The binder covered a surface of the target, a UspA domain-containing protein from Actinomycetes, that ran from a short strand through a largely hydrophobic loop to one face of a helix. A second loop, distant in sequence, completed the site.

Target sequence: MTHADHIVVGVDGSDSSEAALRWAIAQARLTSGTITALMTWELPALYDWPMPTAEEVSQTSQNQLAKVIANATGGDDSVPVAPRVAHGHPAKALLRLAADSDASLLVVGSRGLGTFRRVLLGSVAQYCVQHATCPVVVVRR

Starting binder, a 115-residue nanobody: QLQLVESGGGLVQAGGSMRLSCAASRNIEFILEGWHRQAPGKQRELVAKIFGTKTDYADSVKGRFTISRDNTKNTVYLQMNSLKVEDTAVYYCAAIFFALNRLYWGQGTQVTVSS

In silico complex, binder last:
Amino acid sequence: MTHADHIVVGVDGSDSSEAALRWAIAQARLTSGTITALMTWELPALYDWPMPTAEEVSQTSQNQLAKVIANATGGDDSVPVAPRVAHGHPAKALLRLAADSDASLLVVGSRGLGTFRRVLLGSVAQYCVQHATCPVVVVRR
Amino acid sequence: QLQLVESGGGLVQAGGSMRLSCAASRNIEFILEGWHRQAPGKQRELVAKIFGTKTDYADSVKGRFTISRDNTKNTVYLQMNSLKVEDTAVYYCAAIFFALNRLYWGQGTQVTVSS
């Protein structure tokens, strides 16, 4: 059985997560590996705001993820990057995907969109480091 | 941390026009943004929203108000035409960032329509 380097990367649109994706691409290029880039979404509990459908939010998230991947690769497709969009909490979704895909690495940015600048390590990164069953790379930017 | 800053409010005569602006501190292309308003003694109500290319309006403002977005300036606009005294309210910009499961509000801007 050939060893397959498969990297799961969390992407939320932050500069940190884009740096994480770029790092993962560079790593996969060296190992001839593959990448799944995961973006998640959730709907706030707002009962009197007419929300878009789950399908609409999922589609918009897919469009956003495709744009982030295109920017990170610069159109170079030598490293396969598969987009994945999921409904749910980002840390839990990343851990599930990494386990289900038997990932060799889980790559996350040190901070996400909602993390204050004074925080050295955001909650998603902390949770992933504490609970992953594969090596975790936290990319600082 | 998304910050929203409204501007453009003030006093206007009935029948007049006014444009509100909502400047966001980060990219808004893939989020749901909208305008709400709250008149004295009334509940806050959705006025207009934009998500992707899709727009939607409250019945009371259809044909008179237009929501638009300039992604290069991270700014959402509400163009208000044919203003009525009933449009008098504090107008709030709001945004939902689905990746964070969070709702953000601006501080509000007063629009007063005089007869």
């Amino acid at each position: 059985m050939t060893h397959a380097d498969h990297i799961v990367v969390g992407v939320d649109g932050s500069d940190s997560s884009e740096a994480a994706l770029r790092w993962a691409i560079a790593q996969a290029r060296l190992t001839s590996g593959t990448i799944t880039a995961l973006m998640t979404w959730e709907l706030p509990a707002l009962y009197d705001w007419p929300m878009p459908t789950a399908e609409e939010v999922s589609q918009t998230s897919q469009n956003q993820l495709a744009k982030v991947i295109a920017n990170a690769t610069g159109g170079d497709d030598s490293v396969p990057v598969a987009p994945r969009v999921a409904h749910g909490h980002p840390a839990k979704a990343l851990l599930r995907l990494a386990a289900d895909s038997d990932a060799s690495l889980l790559v996350v940015g040190s901070r996400g969109l909602g993390t204050f600048r004074r925080v050295l390590l955001g909650s998603v990164a902390q949770y992933c480091v504490q609970h992953a069953t594969c090596p975790v790379v936290v990319v600082r930017r | 941390q998304l910050q929203l800053v409204e501007s453009g409010g003030g006093l206007v005569q009935a029948g007049g026009s006014m444009r509100l602006s909502c400047a966001a501190s980060r990219n808004i292309e893939f989020i749901l943004e909208g305008w709400h308003r709250q008149a004295p003694g009334k509940q806050r109500e959705l006025v207009a929203k934009i998500f992707g290319t899709k727009t939607d309006y409250a019945d009371s403002v259809k044909g008179r108000f237009t929501i638009s977005r300039d992604n290069t300036k991270n700014t959402v606009y509400l163009q208000m035409n044919s203003l009525k005294v009933e449009d008098t309210a504090v107008y709030y910009c709001a945004a939902i960032f689905f990746a964070l499961n969070r709702l953000y509000w601006g501080q509000g801007t007063q629009v007063t329509v005089s007869s």

All structures and binding outcomes described here were computed, not measured. Numbering runs sequentially along each chain, without an antibody scheme, and residues belong to the binder unless assigned to the target.

At the start, the binder's first two complementarity-determining regions, CDR1 and CDR2, met the helix, while CDR3 lay along the strand and loops. Each trial was compared with the baseline, the best design up to that point.

## Trial 1: A95S

For A95S, the prediction was likely no change in binding. Neither alanine nor serine at this CDR3 position kept a contact with the target, so the added hydroxyl had no partner there. The baseline stood.

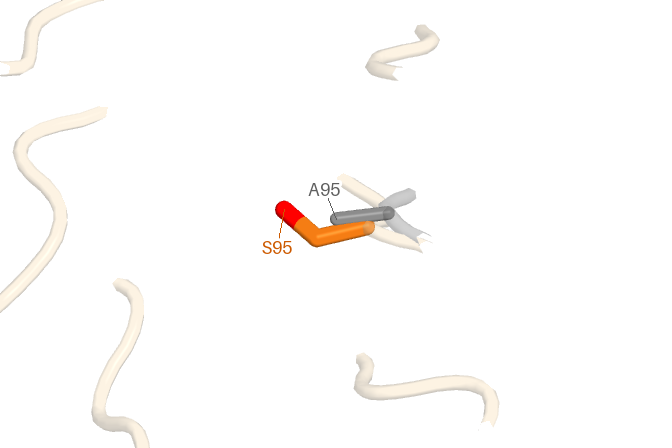
A95S is shown with the old side chain gray and the new one orange; target residues, blue in other close-ups, are too distant to appear. Dashes in these pictures mark polar contacts in a single prediction; the description keeps to bonds found in a majority of the models.

## Trial 2: E33V

With E33V engineered in, the binder was predicted to be a tighter partner. Glu33 in CDR1 had no lasting target contact, and valine only grazed target Trp49. Removing a charge near that hydrophobic ring may have mattered more than the contact itself. E33V was carried forward.

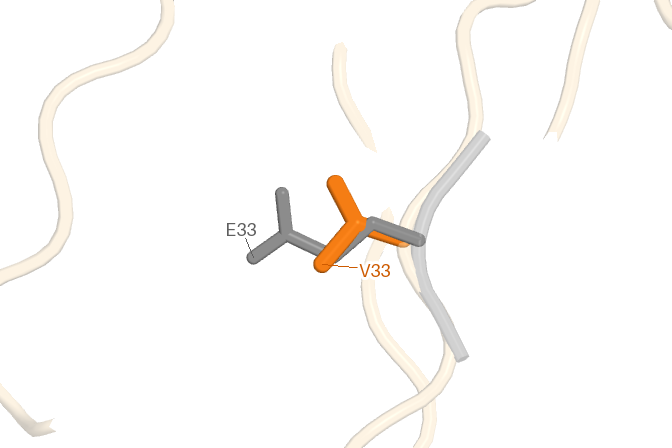
E33V is shown with no target residue near enough to be drawn.

## Trial 3: F30D+L32Y

With F30D+L32Y, the binder's modelled grip was far worse. In CDR1, Phe30 had rested against target Thr60, Asn63, Gln64 and Lys67, and Leu32 against target Trp49 and Pro52. The variant could not be placed reliably, so its contacts were unknown. Trading a broad ring for a small acid was a plausible cause, but the replacements were not separated. Neither was kept.

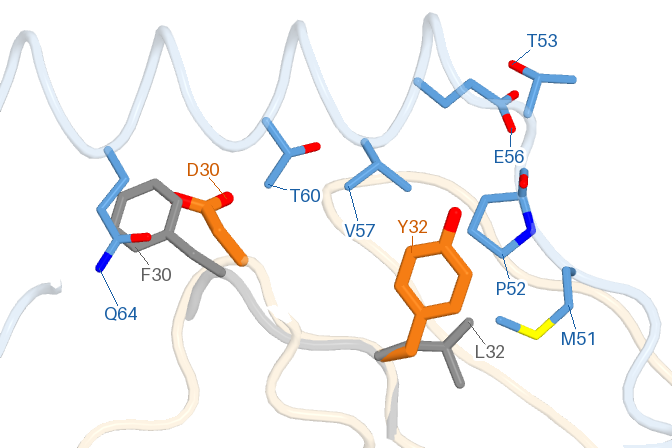
F30D+L32Y is overlaid on the baseline's pose, near target Pro52, Thr60 and Gln64.

## Trial 4: E29A+L100Y

The E29A+L100Y variant suffered a large loss of predicted affinity. Glu29 had formed a salt bridge with target Lys67, and Leu100 had lain against target Leu113 and Gly114. No dependable binding arrangement emerged. The lost charge, the bulkier ring or both could have been responsible, and the baseline was retained.

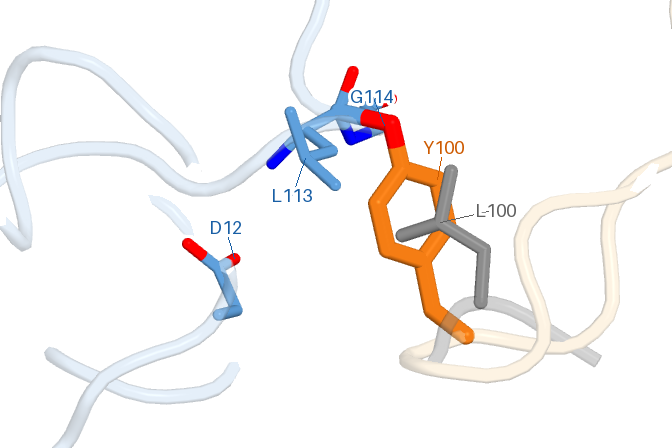
L100Y is shown beside target Asp12, Leu113 and Gly114.

## Trial 5: N101S

By this prediction, N101S made binding stronger. Both side chains sat against target Glu42. Elsewhere, Lys54 gained packing against target Glu56, and Leu103 shifted from target Tyr47 to target Leu46. The smaller residue may have let CDR3 settle more comfortably. N101S joined the baseline.

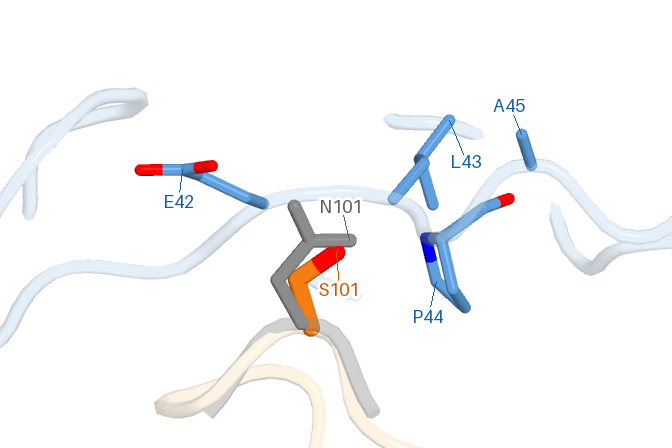
N101S is shown with target Glu42, Leu43, Pro44 and Ala45.

## Trial 6: R26I

R26I left computed binding about the same. Arg26 in CDR1 had leaned on target Leu113, which isoleucine only brushed, suggesting that this packing contributed little. Arginine stayed.

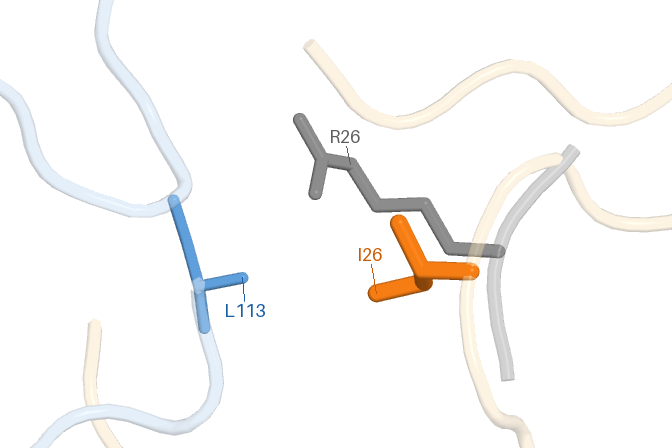
R26I is shown beside target Leu113.

## Trial 7: F51E+A99I

For F51E+A99I, the forecast was much worse binding. Phe51 in CDR2 had spanned target Pro52, Glu56, Val57 and Thr60. Glutamate kept only the threonine contact, adding a hydrogen bond, and Lys54 lost its packing on target Glu56. Ala99 had skimmed the target, whereas isoleucine pressed against target Asp12 and Met39. Losing the ring and bringing two acids together probably hurt, although crowding by Ile99 could not be excluded. The pair was dropped.

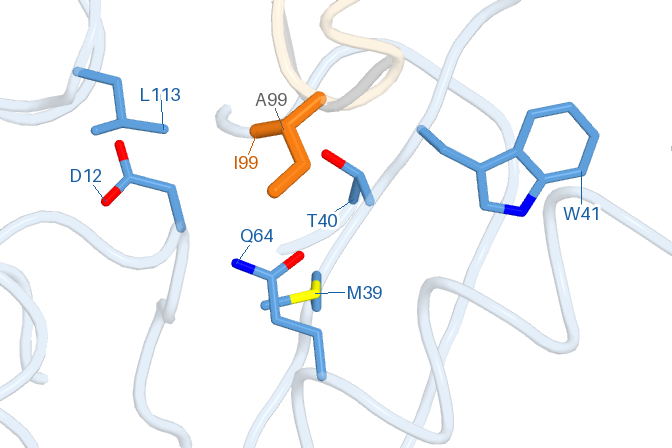
A99I is shown among target residues including Asp12, Met39, Thr40 and Trp41.

## Trial 8: R102K

With R102K built in, the binder was expected to be an essentially unchanged partner. Arg102 lightly touched target Pro44 and Gly114. Lysine preserved the charge and the faint proline contact, while Lys54 lost its packing on target Glu56. The baseline stood.

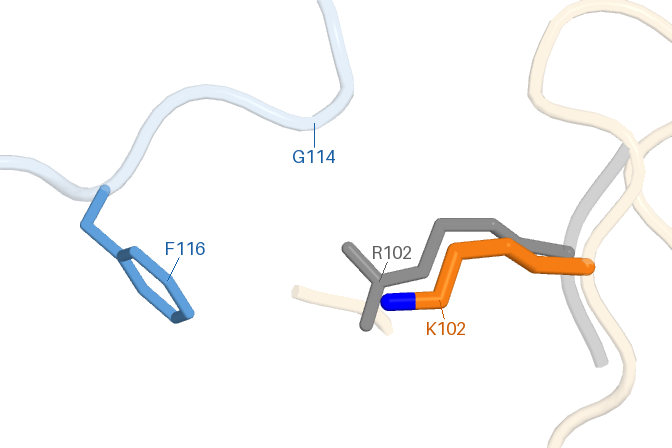
R102K is shown near target Gly114 and Phe116.

## Trial 9: L32I

With L32I, the binder was predicted to grip less well. Isoleucine still met target Trp49 and Pro52, while Lys49 gained packing on that tryptophan and Lys54 lost it on target Glu56. These contacts did not clearly explain the decline, though branching nearer the backbone may have fitted poorly. Leucine was retained.

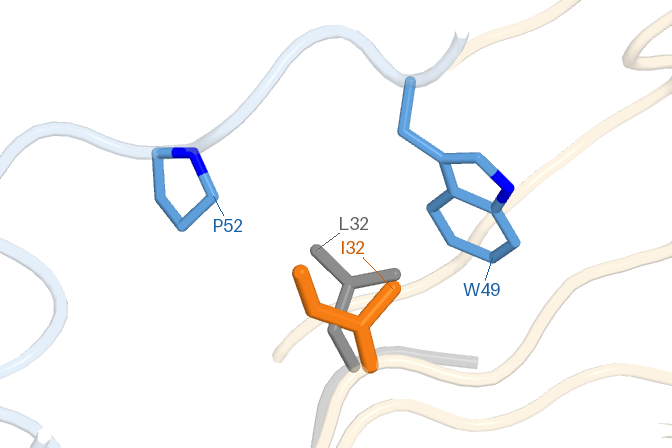
L32I is shown with target Trp49 and Pro52.

## Trial 10: K54N

The K54N variant roughly kept its computed affinity. Lysine's salt bridge and packing with target Glu56 gave way to a hydrogen bond, and Leu103 moved from target Leu46 to target Tyr47. A neutral polar partner apparently sufficed, but offered no advantage and was not adopted.

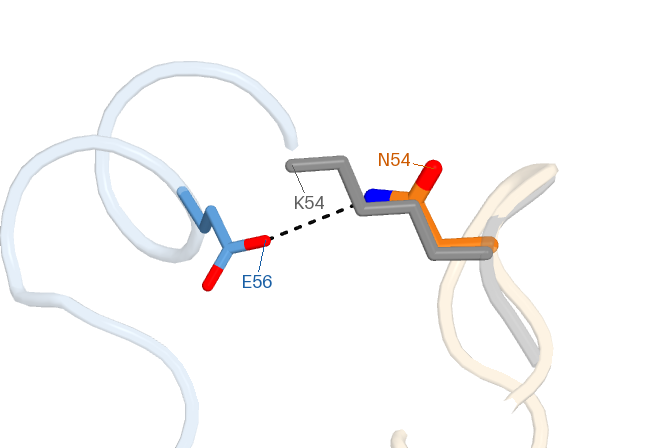
K54N is shown beside target Glu56.

## Trial 11: F51Y

In the prediction, F51Y made binding no appreciably better or worse. Tyrosine still covered target Pro52, Val57 and Thr60, although both it and Lys54 lacked the earlier packing on target Glu56. An aromatic ring seemed to be the useful shared feature. Phe51 remained.

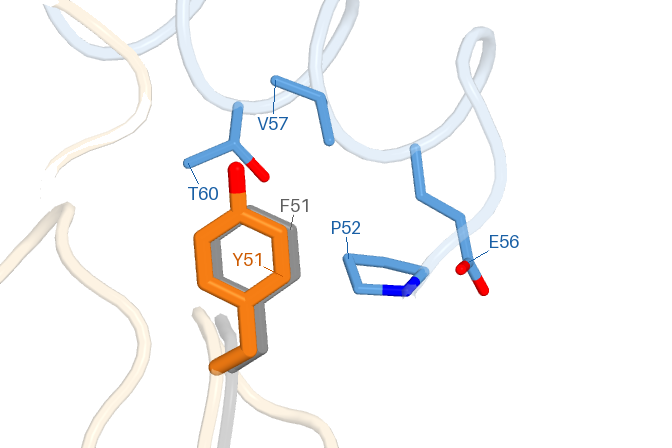
F51Y is shown with target Pro52, Glu56, Val57 and Thr60.

## Trial 12: F97D

F97D strengthened modelled binding. Phe97 had no persistent target contact in the baseline, and aspartate only just reached target Leu113. Packing was lost between Lys54 and target Glu56, and between Leu103 and target Leu46, so the contacts did not account for the gain. A polar residue may have better suited the shape or exposure of CDR3. F97D was carried forward.

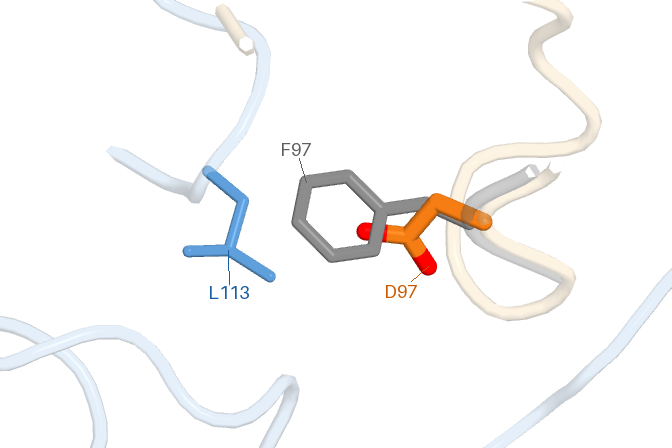
F97D is shown near target Leu113.

## Trial 13: G52A+S101G

For G52A+S101G, the prediction was likely better binding. Ala52 grazed target Thr60, where glycine had made no stable contact. Ser101 had packed against target Glu42 and hydrogen-bonded to the backbone of target Leu43, whereas Gly101 merely skimmed target Glu42 through Ala45. Phe98 also lost its packing on target Pro44. Altered backbone flexibility may have helped, but neither replacement could be credited alone. Both entered the baseline.

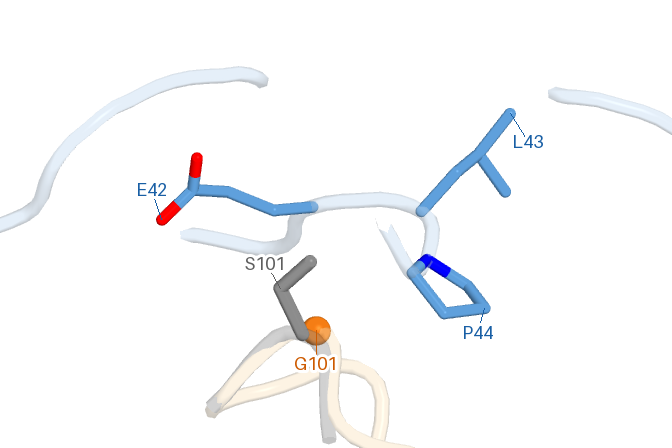
S101G is shown with target Glu42, Leu43 and Pro44.

## Trial 14: L100R+R102A

With L100R+R102A introduced, the binder was computed to be about as tight a partner as before. Arg100 exchanged leucine's packing on target Leu113 and Gly114 for contacts with target Asp12, including a salt bridge and a hydrogen bond to its backbone. Ala102 still brushed target Pro44. The polar gains may have offset the lost packing. Neither replacement was kept.

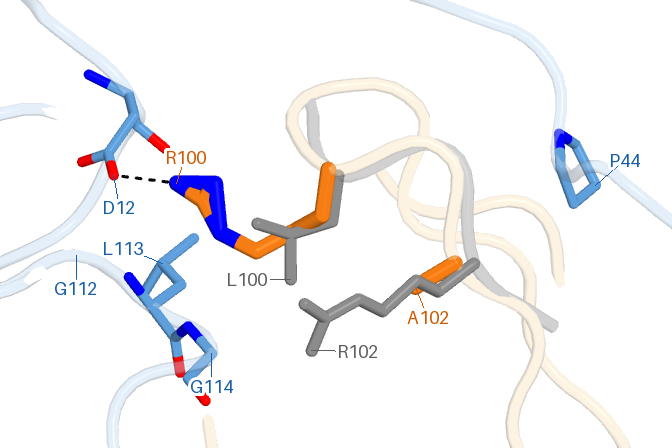
L100R+R102A is shown near target Asp12, Pro44, Leu113 and Gly114.

## Trial 15: F30H

With F30H, the binder's predicted grip weakened. Histidine retained phenylalanine's contacts with target Thr60 and Gln64 but lost target Asn63 and Lys67. Leu32 also came away from target Pro52, and Phe98 from target Met51. The smaller, more polar ring probably covered the helix less effectively, and Phe30 stayed.

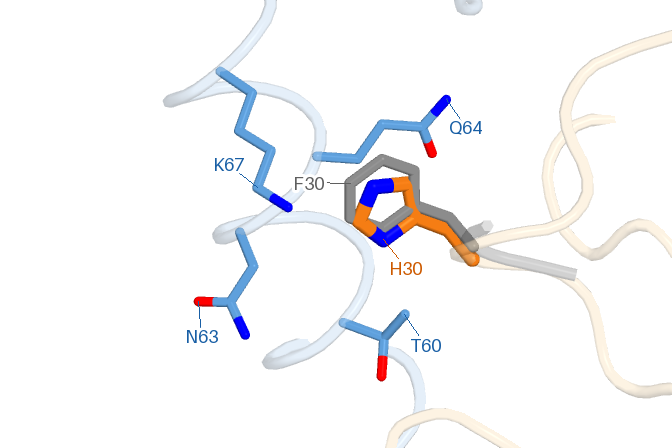
F30H is shown with target Thr60, Asn63, Gln64 and Lys67.

## Trial 16: R102K

The R102K variant of the newer baseline kept its predicted affinity. Once again, lysine lost the slight contact with target Gly114 and kept that with target Pro44, consistent with a tolerant position at the rim. The baseline was unchanged.

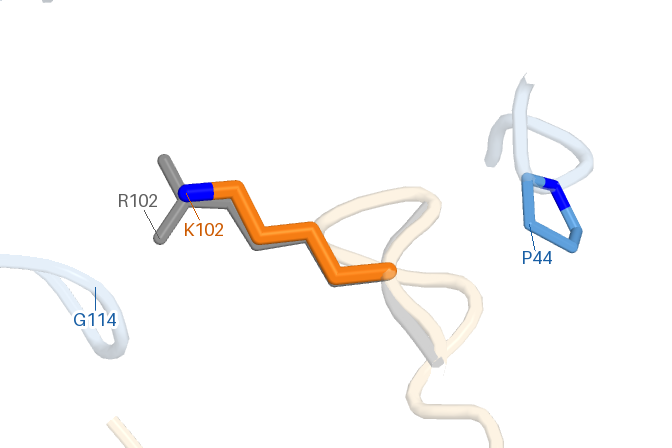
R102K is shown near target Pro44 and Gly114.

## Trial 17: F51L+G101N

By this prediction, F51L+G101N made binding weaker. Leu51 reached target Pro52 but lost the ring's helix contacts. Asn101 rested on target Glu42, which glycine had only brushed. Added packing of binder Leu46 on target Pro50, and of Phe98 on target Pro44, did not compensate. Either replacement could have contributed, since asparagine had earlier trailed serine at 101. Both were dropped.

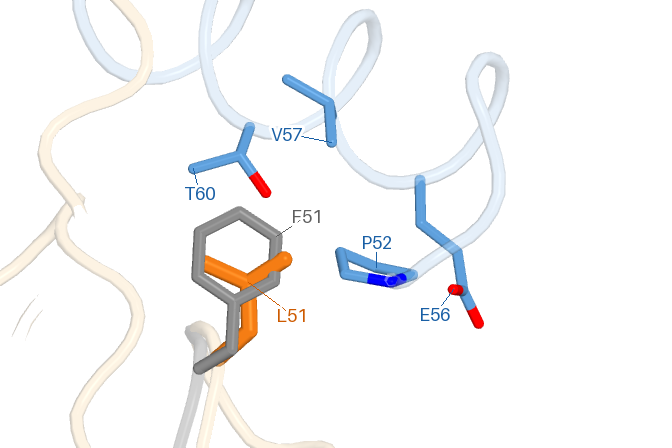
F51L is shown with target Pro52, Glu56, Val57 and Thr60.

## Trial 18: L32W

L32W left predicted binding about the same. Trp32 kept target Pro52 but exchanged target Trp49 for target Tyr47, which also gained contacts with framework His36. Target Trp49 left Ala94 and Ile96 and met Arg44, while Lys49 lost its hydrogen bond to the backbone of target Pro50. Gains and losses apparently balanced, and Leu32 was retained.

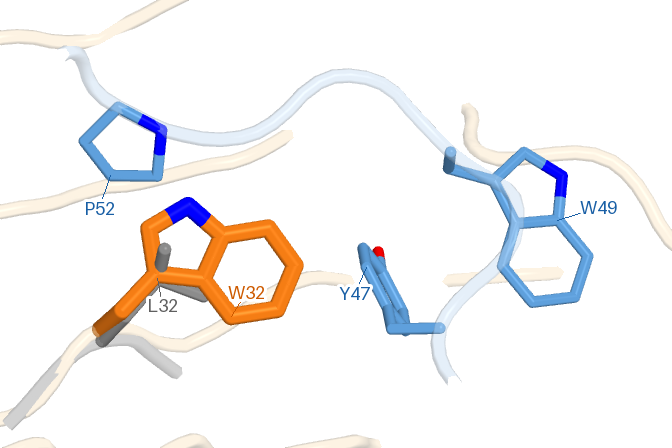
L32W is shown with target Tyr47, Trp49 and Pro52.

## The resulting design

The best design was the baseline established in trial 13. It carried E33V+G52A+F97D+N101G relative to the start and was predicted to bind far better.

Final sequence: QLQLVESGGGLVQAGGSMRLSCAASRNIEFILVGWHRQAPGKQRELVAKIFATKTDYADSVKGRFTISRDNTKNTVYLQMNSLKVEDTAVYYCAAIDFALGRLYWGQGTQVTVSS

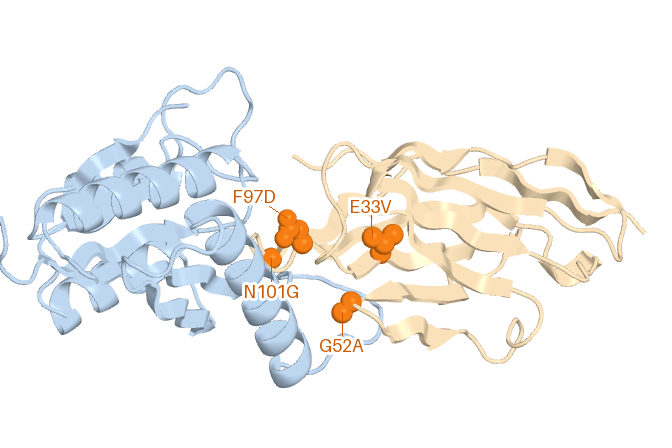
The final complex is shown with the target pale blue, the binder pale orange and the side chains that differ from the start as orange spheres.

In the final model, Phe30 and Phe51 covered the helix, flanked by salt bridges from Glu29 to target Lys67 and from Lys54 to target Glu56. Binder Leu32, His36, Leu46, Ala94 and Ile96 surrounded target Trp49. Phe98, never varied, paired its backbone with target Glu42 and packed into the hydrophobic loop, while Gln1, Arg26 and Leu100 met target Leu113.

The predictions favored phenylalanine at 30, phenylalanine or tyrosine at 51, and leucine or tryptophan over isoleucine at 32. Around this core they preferred valine to glutamate at 33, aspartate to phenylalanine at 97, and a small residue at 101, with glycine tested only alongside Ala52. Positions 26, 54, 95 and 102 tolerated the alternatives tried. Above all, the predictions argued against smaller or charged substitutes for the two rings on the helix, although only F30H showed that cost in isolation.